The target is thioredoxin: MSISQVIDTSFHEEVINSRQPVLVDFWAPWCGPCRMIASTIDEIAHDYKDKLKVVKVNTDQNPTIATEYGIRSIPTVMIFINGKKVDTVVGAVPKLTLLNTLQKHLKST

The starting binder is a nanobody, numbered sequentially along its chain: QVQLQESGGGLVQAGSSLRLACAATGSTLPIIVMGWYRQAPGKQRGMVAIIIGETRPEYADSVKGRFTISRDNAKNTVYLQMNSLKPEDTATYYCHAAALEPTPYTTLFYLYWGQGTQVTVSS

The two are predicted to dock like this:
Amino acid sequence: MSISQVIDTSFHEEVINSRQPVLVDFWAPWCGPCRMIASTIDEIAHDYKDKLKVVKVNTDQNPTIATEYGIRSIPTVMIFINGKKVDTVVGAVPKLTLLNTLQKHLKST
Amino acid sequence: QVQLQESGGGLVQAGSSLRLACAATGSTLPIIVMGWYRQAPGKQRGMVAIIIGETRPEYADSVKGRFTISRDNAKNTVYLQMNSLKPEDTATYYCHAAALEPTPYTTLFYLYWGQGTQVTVSS
């Protein structure tokens, strides 16, 4: 799996300054539901490798980013376009739910 | 509405003991994970010890054999007994709790953090 872990000090460069859309997966190691969607996140990263940057943020280790974006629950997926959060998906949802949300933002002109 | 109340931090000399306590109040959901994390200046916040469910403790390697976590589920209170303290244990210690939400669509955890209590170990 080639999905990068992003930390409090690298988030701005990896997510905000990205020229590609970014999908951010907020998770923690003890979180079973987070592991349930991990394979879905891997598949999306593979299928969209030239159109989407996929990163993960461990909320246990990165309080600054978790607080800045109001992460109150996990798993939480956020979509960033041009450095701005455009959507949020909460919970261990099916792949189709993530894809529908993602494609809504990748189809815009 | 969940609140975490921490106590027991302080300044001690190396080799001493401290006991941290944290009570969770206001939860209508089962609190499945409770524990302690710490952050020293210039470092990431890291797990010290957690209890998953009622009986499954996990410890950071650096504290195994010196620290003991326990939980009183009737009071939703977690304790950390810290023995043989070292200067490298100096940090702000944060209580953590995660409550399980079984939703009609998916399962998730709500995350709660205490304000932190300072533990300072002098040599």

None of these binders was made or assayed, so every structure and binding effect described is a computed prediction.

With T107A in place, the first mutant was predicted to match the starting design, which remained the template. Thr107, in the binder's CDR3, lay against the target's Pro33, and alanine kept that contact while making a backbone hydrogen bond to the target's Ala92. Elsewhere, the binder's His96 gained a hydrogen bond to the target's Asp60, and its Arg45 lost those to the main chain of Thr59 and Asp60. A small nonpolar side chain seemed sufficient beside the proline ring.

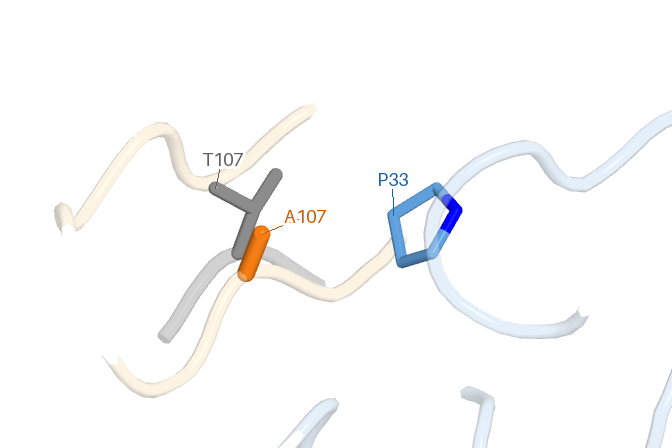
T107A beside the target's Pro33, with the old side chain in gray, the new one in orange and target residues in blue. These views use one predicted model apiece and draw its polar contacts as dashes; the text follows the consensus of the predictions, so the two can differ.

Against the template, H96V likely lost on binding, and by a wide margin. His96 of CDR3 only grazed the target's Trp30 and Asp60, and valine made no lasting contact at all. Several framework interactions went with it: Gln44 and Arg45 lost hydrogen bonds to the target's Asn62 and Thr59, respectively, and Trp113 came away from Asp60. The histidine may have helped seat the framework, offering a polar neighbor to the aspartate that valine could not.

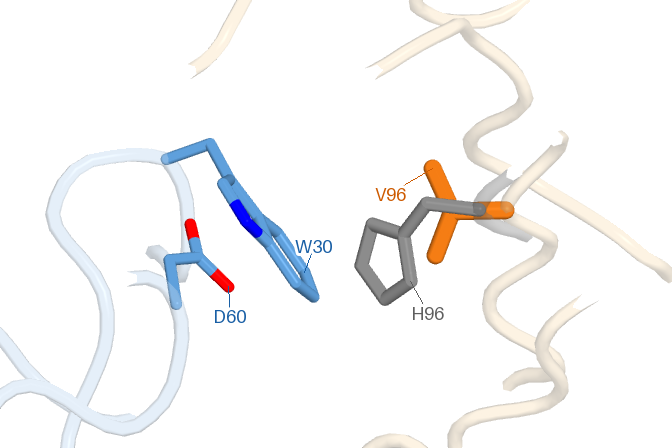
H96V with the target's Trp30 and Asp60.

With F109S, the models suggested that the binder may well bind less avidly. The ring of Phe109 in CDR3 rested on the target's Trp30, Cys31 and Pro33, at the redox-active site. Serine preserved the backbone hydrogen bond to the target's Ile74 but packed only against Trp30. The binder's Ile52 and Trp113 picked up contacts, while its Gln44 and Arg45 lost hydrogen bonds. Giving up the ring's fit to this nonpolar patch was a plausible cause.

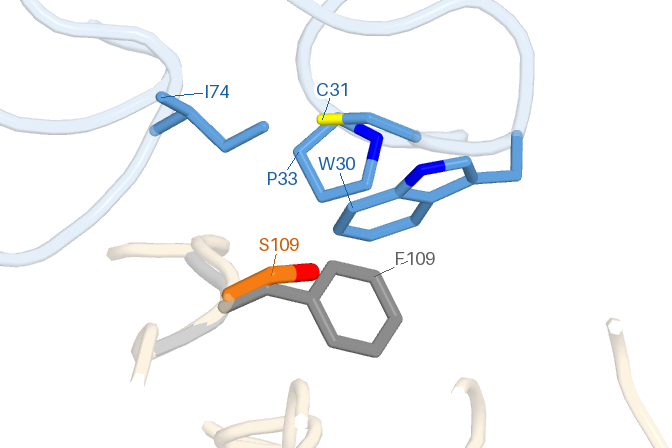
F109S with the target's Trp30, Cys31, Pro33 and Ile74.

The T106V substitution enhanced predicted affinity, and this mutant became the template. Thr106 of CDR3 sat against the target's Gly91 and hydrogen-bonded to the main chain of Ala92. Valine, nearly the same shape but with a methyl in place of the hydroxyl, kept the packing and gave up the bond, while Ile52 in the binder's CDR2 settled onto the target's Trp30. The hydrogen bond was evidently dispensable, and the gain may have reflected a small shift in how the whole binder sat.

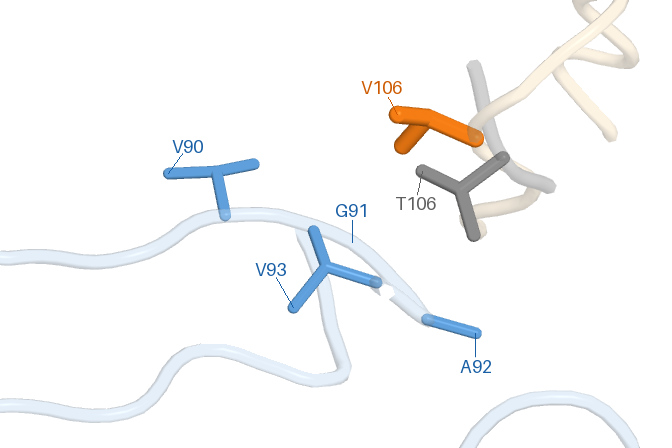
T106V with the target's Val90, Gly91, Ala92 and Val93.

T107S appeared to impair binding in the prediction. In the new template, the binder's Thr107 both touched the target's Pro33 and made a backbone hydrogen bond to Ala92, and serine did the same. The binder's Val106 gained a contact with the target's Val93, and its Ile52 left Trp30. The local contacts did not explain the loss, although alanine's earlier tie suggested that a hydroxyl without threonine's methyl was too polar a partner for the proline.

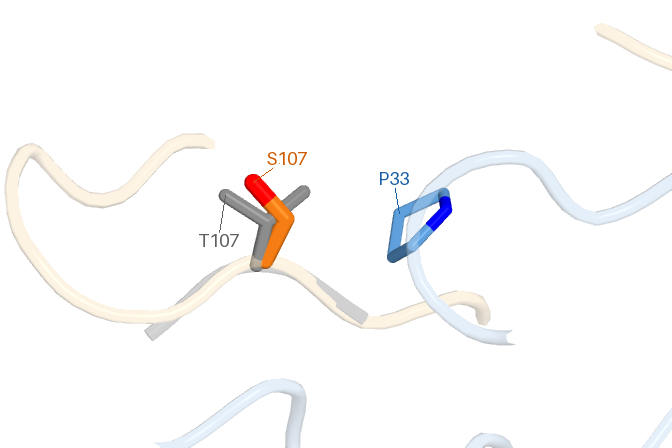
T107S beside the target's Pro33.

With A98G in place, the binder was predicted to underperform the template. The methyl of Ala98, near the base of CDR3, packed against the target's Trp30, whereas glycine hardly reached the indole. The binder's Arg45 also lost its hydrogen bond to the main chain of the target's Thr59. Removing the methyl probably left a small gap beside the tryptophan and may have loosened the loop.

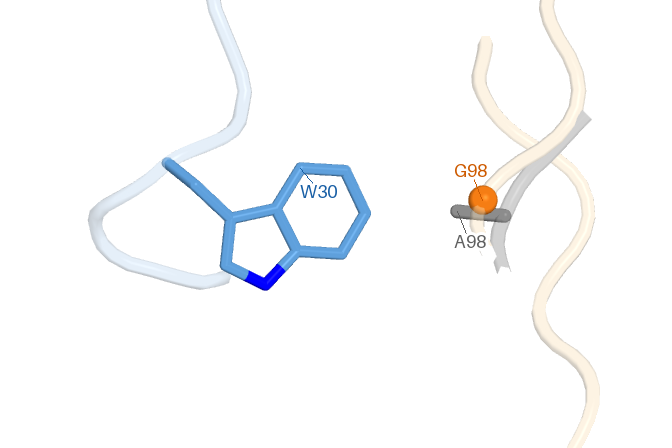
A98G beside the target's Trp30.

Against the template, F109L likely lost heavily on binding. The binder's leucine retained the phenylalanine's contacts with the target's Trp30 and Pro33, kept the backbone hydrogen bond to Ile74 and even touched Cys31. Farther off, the binder's Val106 reached the target's Val93 and its Trp113 lost Asp60. Little of this accounted for so large a drop. Since serine had also fared poorly, the site seemed to favor a flat aromatic ring, for which aliphatic bulk was no substitute.

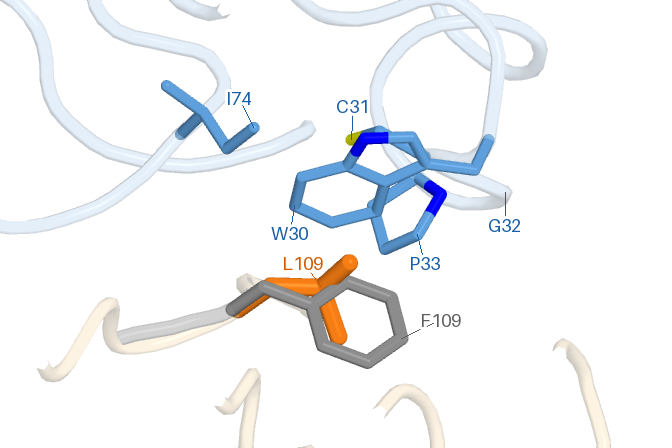
F109L with the target's Trp30, Cys31, Gly32, Pro33 and Ile74.

With Y105G, the models suggested that the binder may well bind more avidly, and the substitution was carried forward alongside T106V as the new template. Tyr105 of CDR3 had only brushed the target's Ala92. Glycine lay loosely against Ala92, Val93 and Pro94, and the binder's neighboring Val106 eased off the target's Gly91. No firm new contact explained the gain. Perhaps shedding the side chain let the loop approach more closely, or take a backbone conformation that comes easily only to glycine.

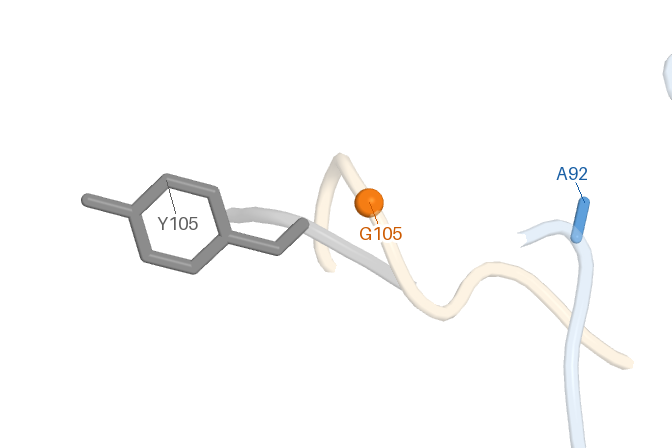
Y105G beside the target's Ala92.

The reverse substitution at position 106, V106T, was neutral with respect to predicted affinity, so valine stayed. Next to Gly105, either side chain merely skimmed the target's Gly91, Ala92 and Val93, and threonine did not recover its former hydrogen bond. The binder's framework Gln44 added a contact with the target's Gln61. Valine's earlier advantage apparently depended on the loop as it was arranged around Tyr105.

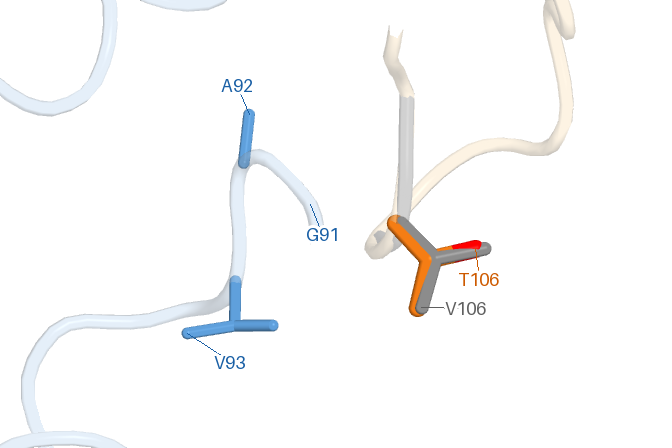
V106T with the target's Gly91, Ala92 and Val93.

G105E appeared to impair modelled binding severely. The binder's glutamate made no steady contact with the target, forfeiting even glycine's light touch on Ala92, Val93 and Pro94. The binder's Val106 returned to the target's Gly91 and its Ile52 came off Trp30, much as things had stood in the starting design. Both tyrosine and glutamate had now done worse than glycine, suggesting that a sizable side chain hindered this turn, and these nonpolar target residues offered no partner for a charge.

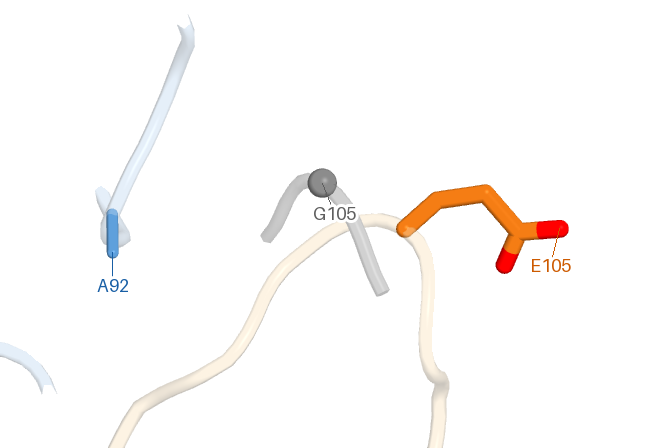
G105E beside the target's Ala92.

With V106A in place, the binder was predicted to match the template, which was kept. Alanine made the same glancing contacts as valine with the target's Gly91, Ala92 and Val93, plus one with Val90, and the binder's Gln44 again reached the target's Gln61. With valine, threonine and alanine all comparable, this CDR3 side chain seemed to contribute little once glycine preceded it.

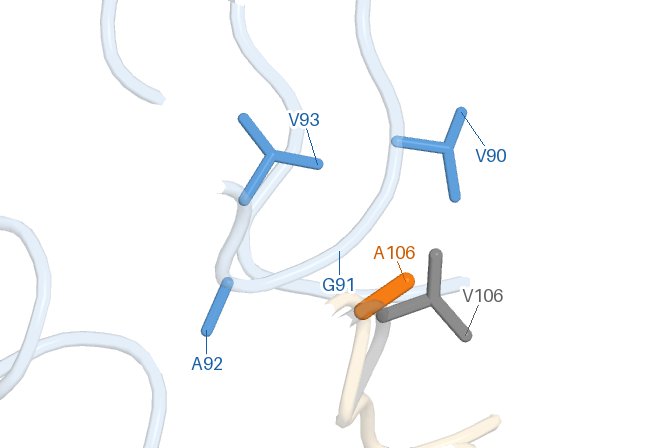
V106A with the target's Val90, Gly91, Ala92 and Val93.

Against the template, L111I likely tied on binding and was not adopted. Leu111 of CDR3 packed among the target's Trp30, Arg72 and Ile74 and made a backbone hydrogen bond to Arg72. Isoleucine reproduced all of this without disturbing the rest of the interface. The pocket apparently accepted a hydrophobic side chain of this size regardless of where it branched.

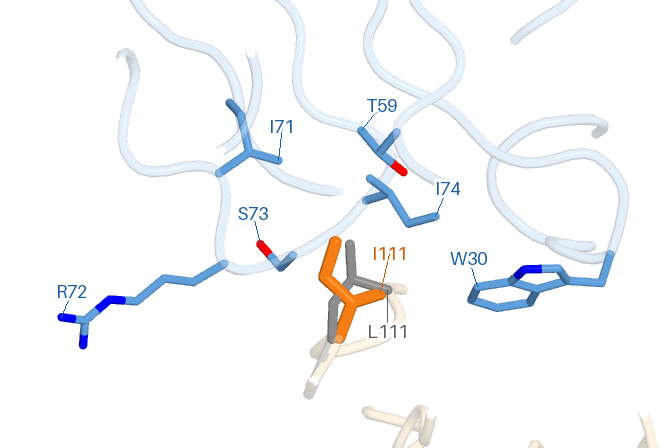
L111I with the target's Trp30, Thr59, Ile71, Arg72, Ser73 and Ile74.

With Y110R, the models suggested that the binder may well bind far less avidly. Tyr110 of CDR3 lay against the target's Ser73, whereas arginine made only weak contact with Ser73 and Arg72. The framework shifted too: Tyr37 gained contacts with the target's Pro63 and the main chain of Asp60, while Gln44 and Arg45 lost their hydrogen bonds to Asn62, Thr59 and Asp60. Losing the ring probably removed support for the binding pose, and a positive charge near the target's Arg72 may have added repulsion.

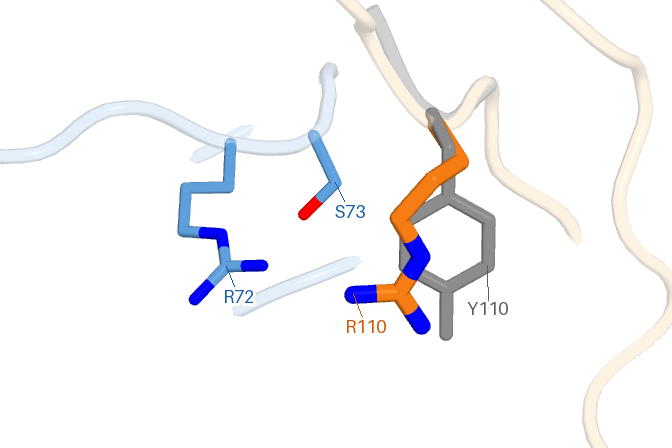
Y110R with the target's Arg72 and Ser73.

The L108I substitution reduced predicted affinity. Leu108 of CDR3 bridged the target's Ser73 and Gly91, but isoleucine packed against Val90 instead. New contacts from the binder's Gln44 to the target's Gln61, and from its Val106 to Gly91, did not compensate. Unlike position 111, this site distinguished the two isomers, probably because branching close to the backbone kept isoleucine from filling the space as leucine did.

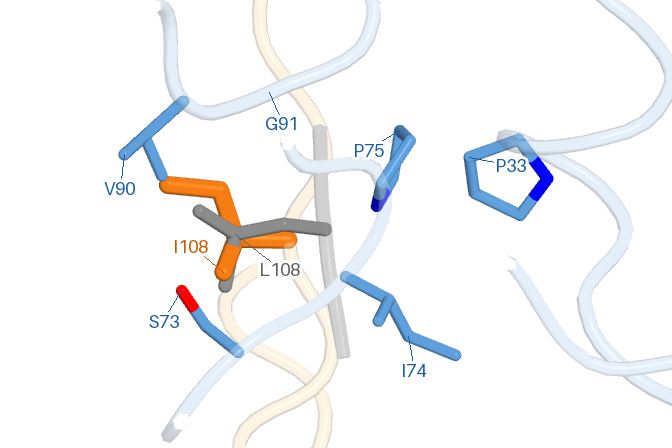
L108I with the target's Pro33, Ser73, Ile74, Pro75, Val90 and Gly91.

L108A also appeared to impair binding in the prediction. The binder's alanine came near the target's Pro33, Ser73, Ile74, Pro75 and Gly91 without packing firmly on any, and its Leu111 lost its packing against the target's Arg72. Alanine was presumably too short for this hollow. Together with the isoleucine result, that pointed to a need for both the length and the shape of leucine.

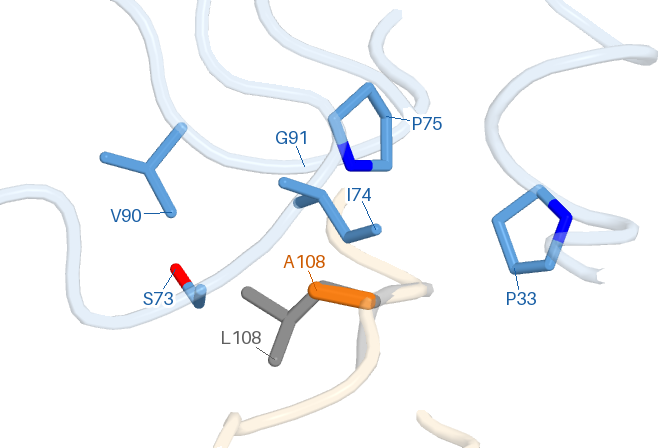
L108A with the target's Pro33, Ser73, Ile74, Pro75, Val90 and Gly91.

With A98V in place, the binder was predicted to underperform the template badly. The binder's Ala98 had fitted against the target's Trp30, but the valine mutant yielded no reliable binding pose, so its contacts could not be interpreted. Crowding of the indole by the extra methyl groups was a reasonable guess. As glycine had also been worse, the space seemed suited to just one methyl.

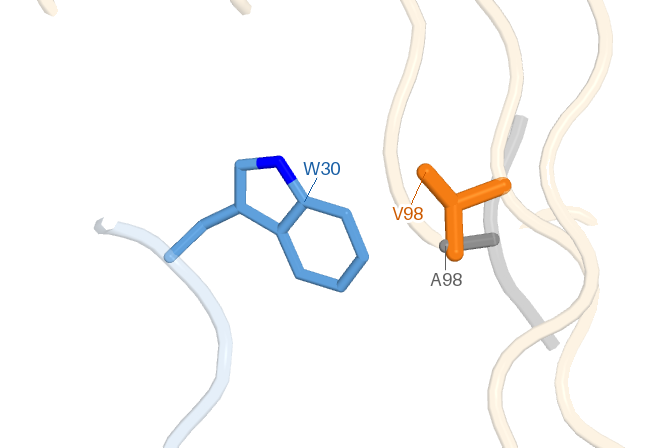
A98V beside the target's Trp30.

Against the template, which now carried Gly105, a repeat of T107S likely lost on binding again. The binder's serine once more kept the contact with the target's Pro33 and the backbone hydrogen bond to Ala92, and once more the binder's Ile52 came away from the target's Trp30. The same result in both backgrounds supported a preference for some nonpolar character here, although the link to the distant Ile52 remained unexplained.

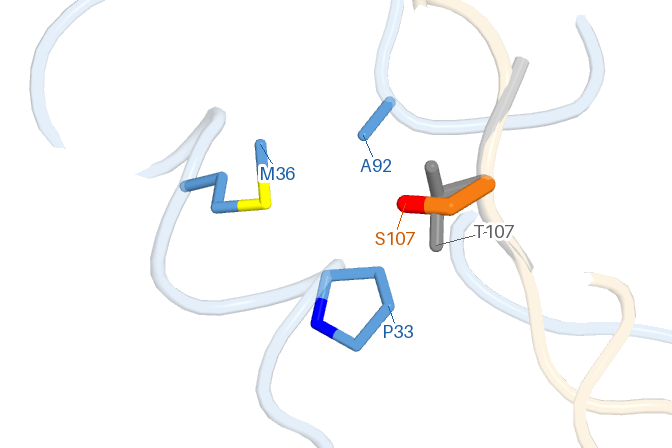
T107S with the target's Pro33, Met36 and Ala92.

With Y110S, the models suggested that the binder may well bind less avidly. Its serine only skimmed the target's Arg72 and Ser73, and the framework moved again. Tyr37 exchanged its hydrogen bond to the target's Asp60 side chain for one to the main chain and touched Pro63. Gln44 moved from the target's Asn62 to Thr64, and Arg45 lost its bond to Thr59. An uncharged replacement thus caused a similar rearrangement at a smaller cost than arginine, consistent with the ring mattering in itself and charge adding a further penalty.

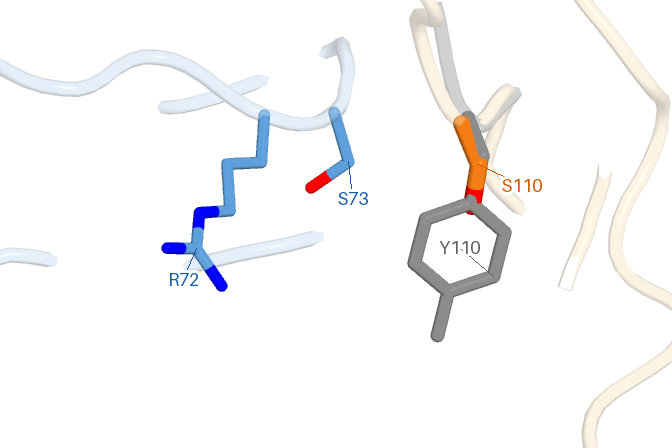
Y110S with the target's Arg72 and Ser73.

The L111M substitution was neutral with respect to predicted affinity, and leucine was retained. The binder's methionine kept the packing on the target's Trp30 and Ile74 and the backbone hydrogen bond to Arg72, while trading its packing on Arg72 for Thr59, Ile71 and Ser73. That broader reach brought no evident benefit, reinforcing the impression of a pocket content with several similarly sized hydrophobic side chains.

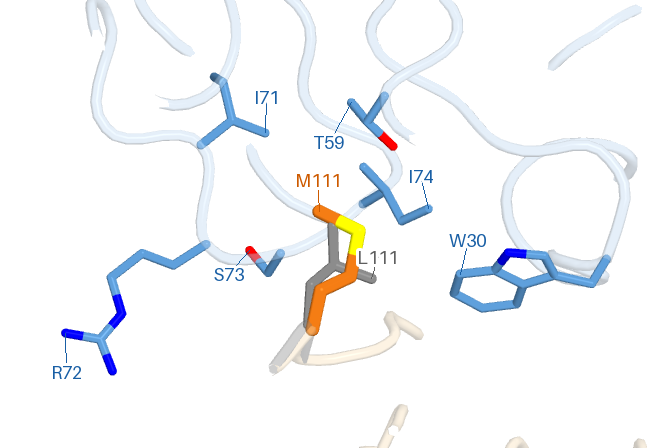
L111M with the target's Trp30, Thr59, Ile71, Arg72, Ser73 and Ile74.

The best design overall was Y105G/T106V, which had a confidently modelled interface and was predicted to bind far better than the starting nanobody: QVQLQESGGGLVQAGSSLRLACAATGSTLPIIVMGWYRQAPGKQRGMVAIIIGETRPEYADSVKGRFTISRDNAKNTVYLQMNSLKPEDTATYYCHAAALEPTPGVTLFYLYWGQGTQVTVSS

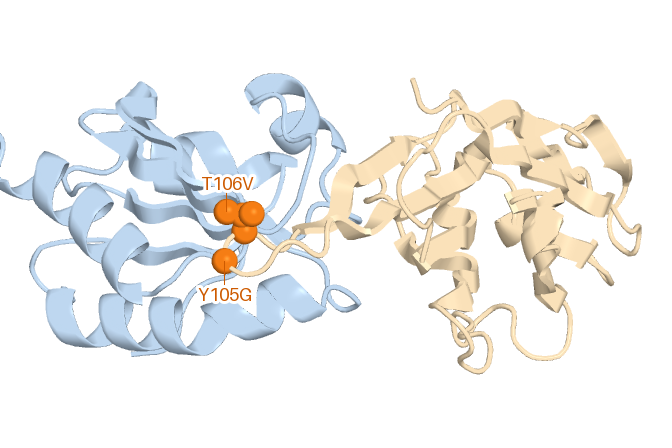
The whole final complex, with the target in pale blue, the binder in pale orange and the side chains that differ from the start as orange spheres.

Taken together, the predictions favored a binder that surrounded the target's Trp30 with nonpolar side chains, here Val33, Ile50, Ile52, Ala98, Phe109 and Leu111, while the CDR3 backbone at positions 107, 109 and 111 hydrogen-bonded to the target's Ala92, Ile74 and Arg72. The binder's framework residues Tyr37, Gln44, Arg45 and Trp113 formed a second, more polar patch against the target's Thr59 to Pro63. Several poor mutants disturbed that patch, and His96 was worth keeping near it despite its slight contacts.

Within CDR3, the models preferred alanine at 98, leucine at 108, phenylalanine at 109 and tyrosine at 110 over every alternative tried. Glycine was best at 105, and with it present, position 106 accepted valine, threonine or alanine. Position 107 favored threonine, with alanine tolerated in the starting background, and 111 took leucine, isoleucine or methionine. The changes they disfavored were enlarging or removing the methyl at 98, serine at 107, shortening or rebranching 108, losing the aromatic ring at 109 or 110, valine at 96, and placing glutamate at 105 or arginine at 110.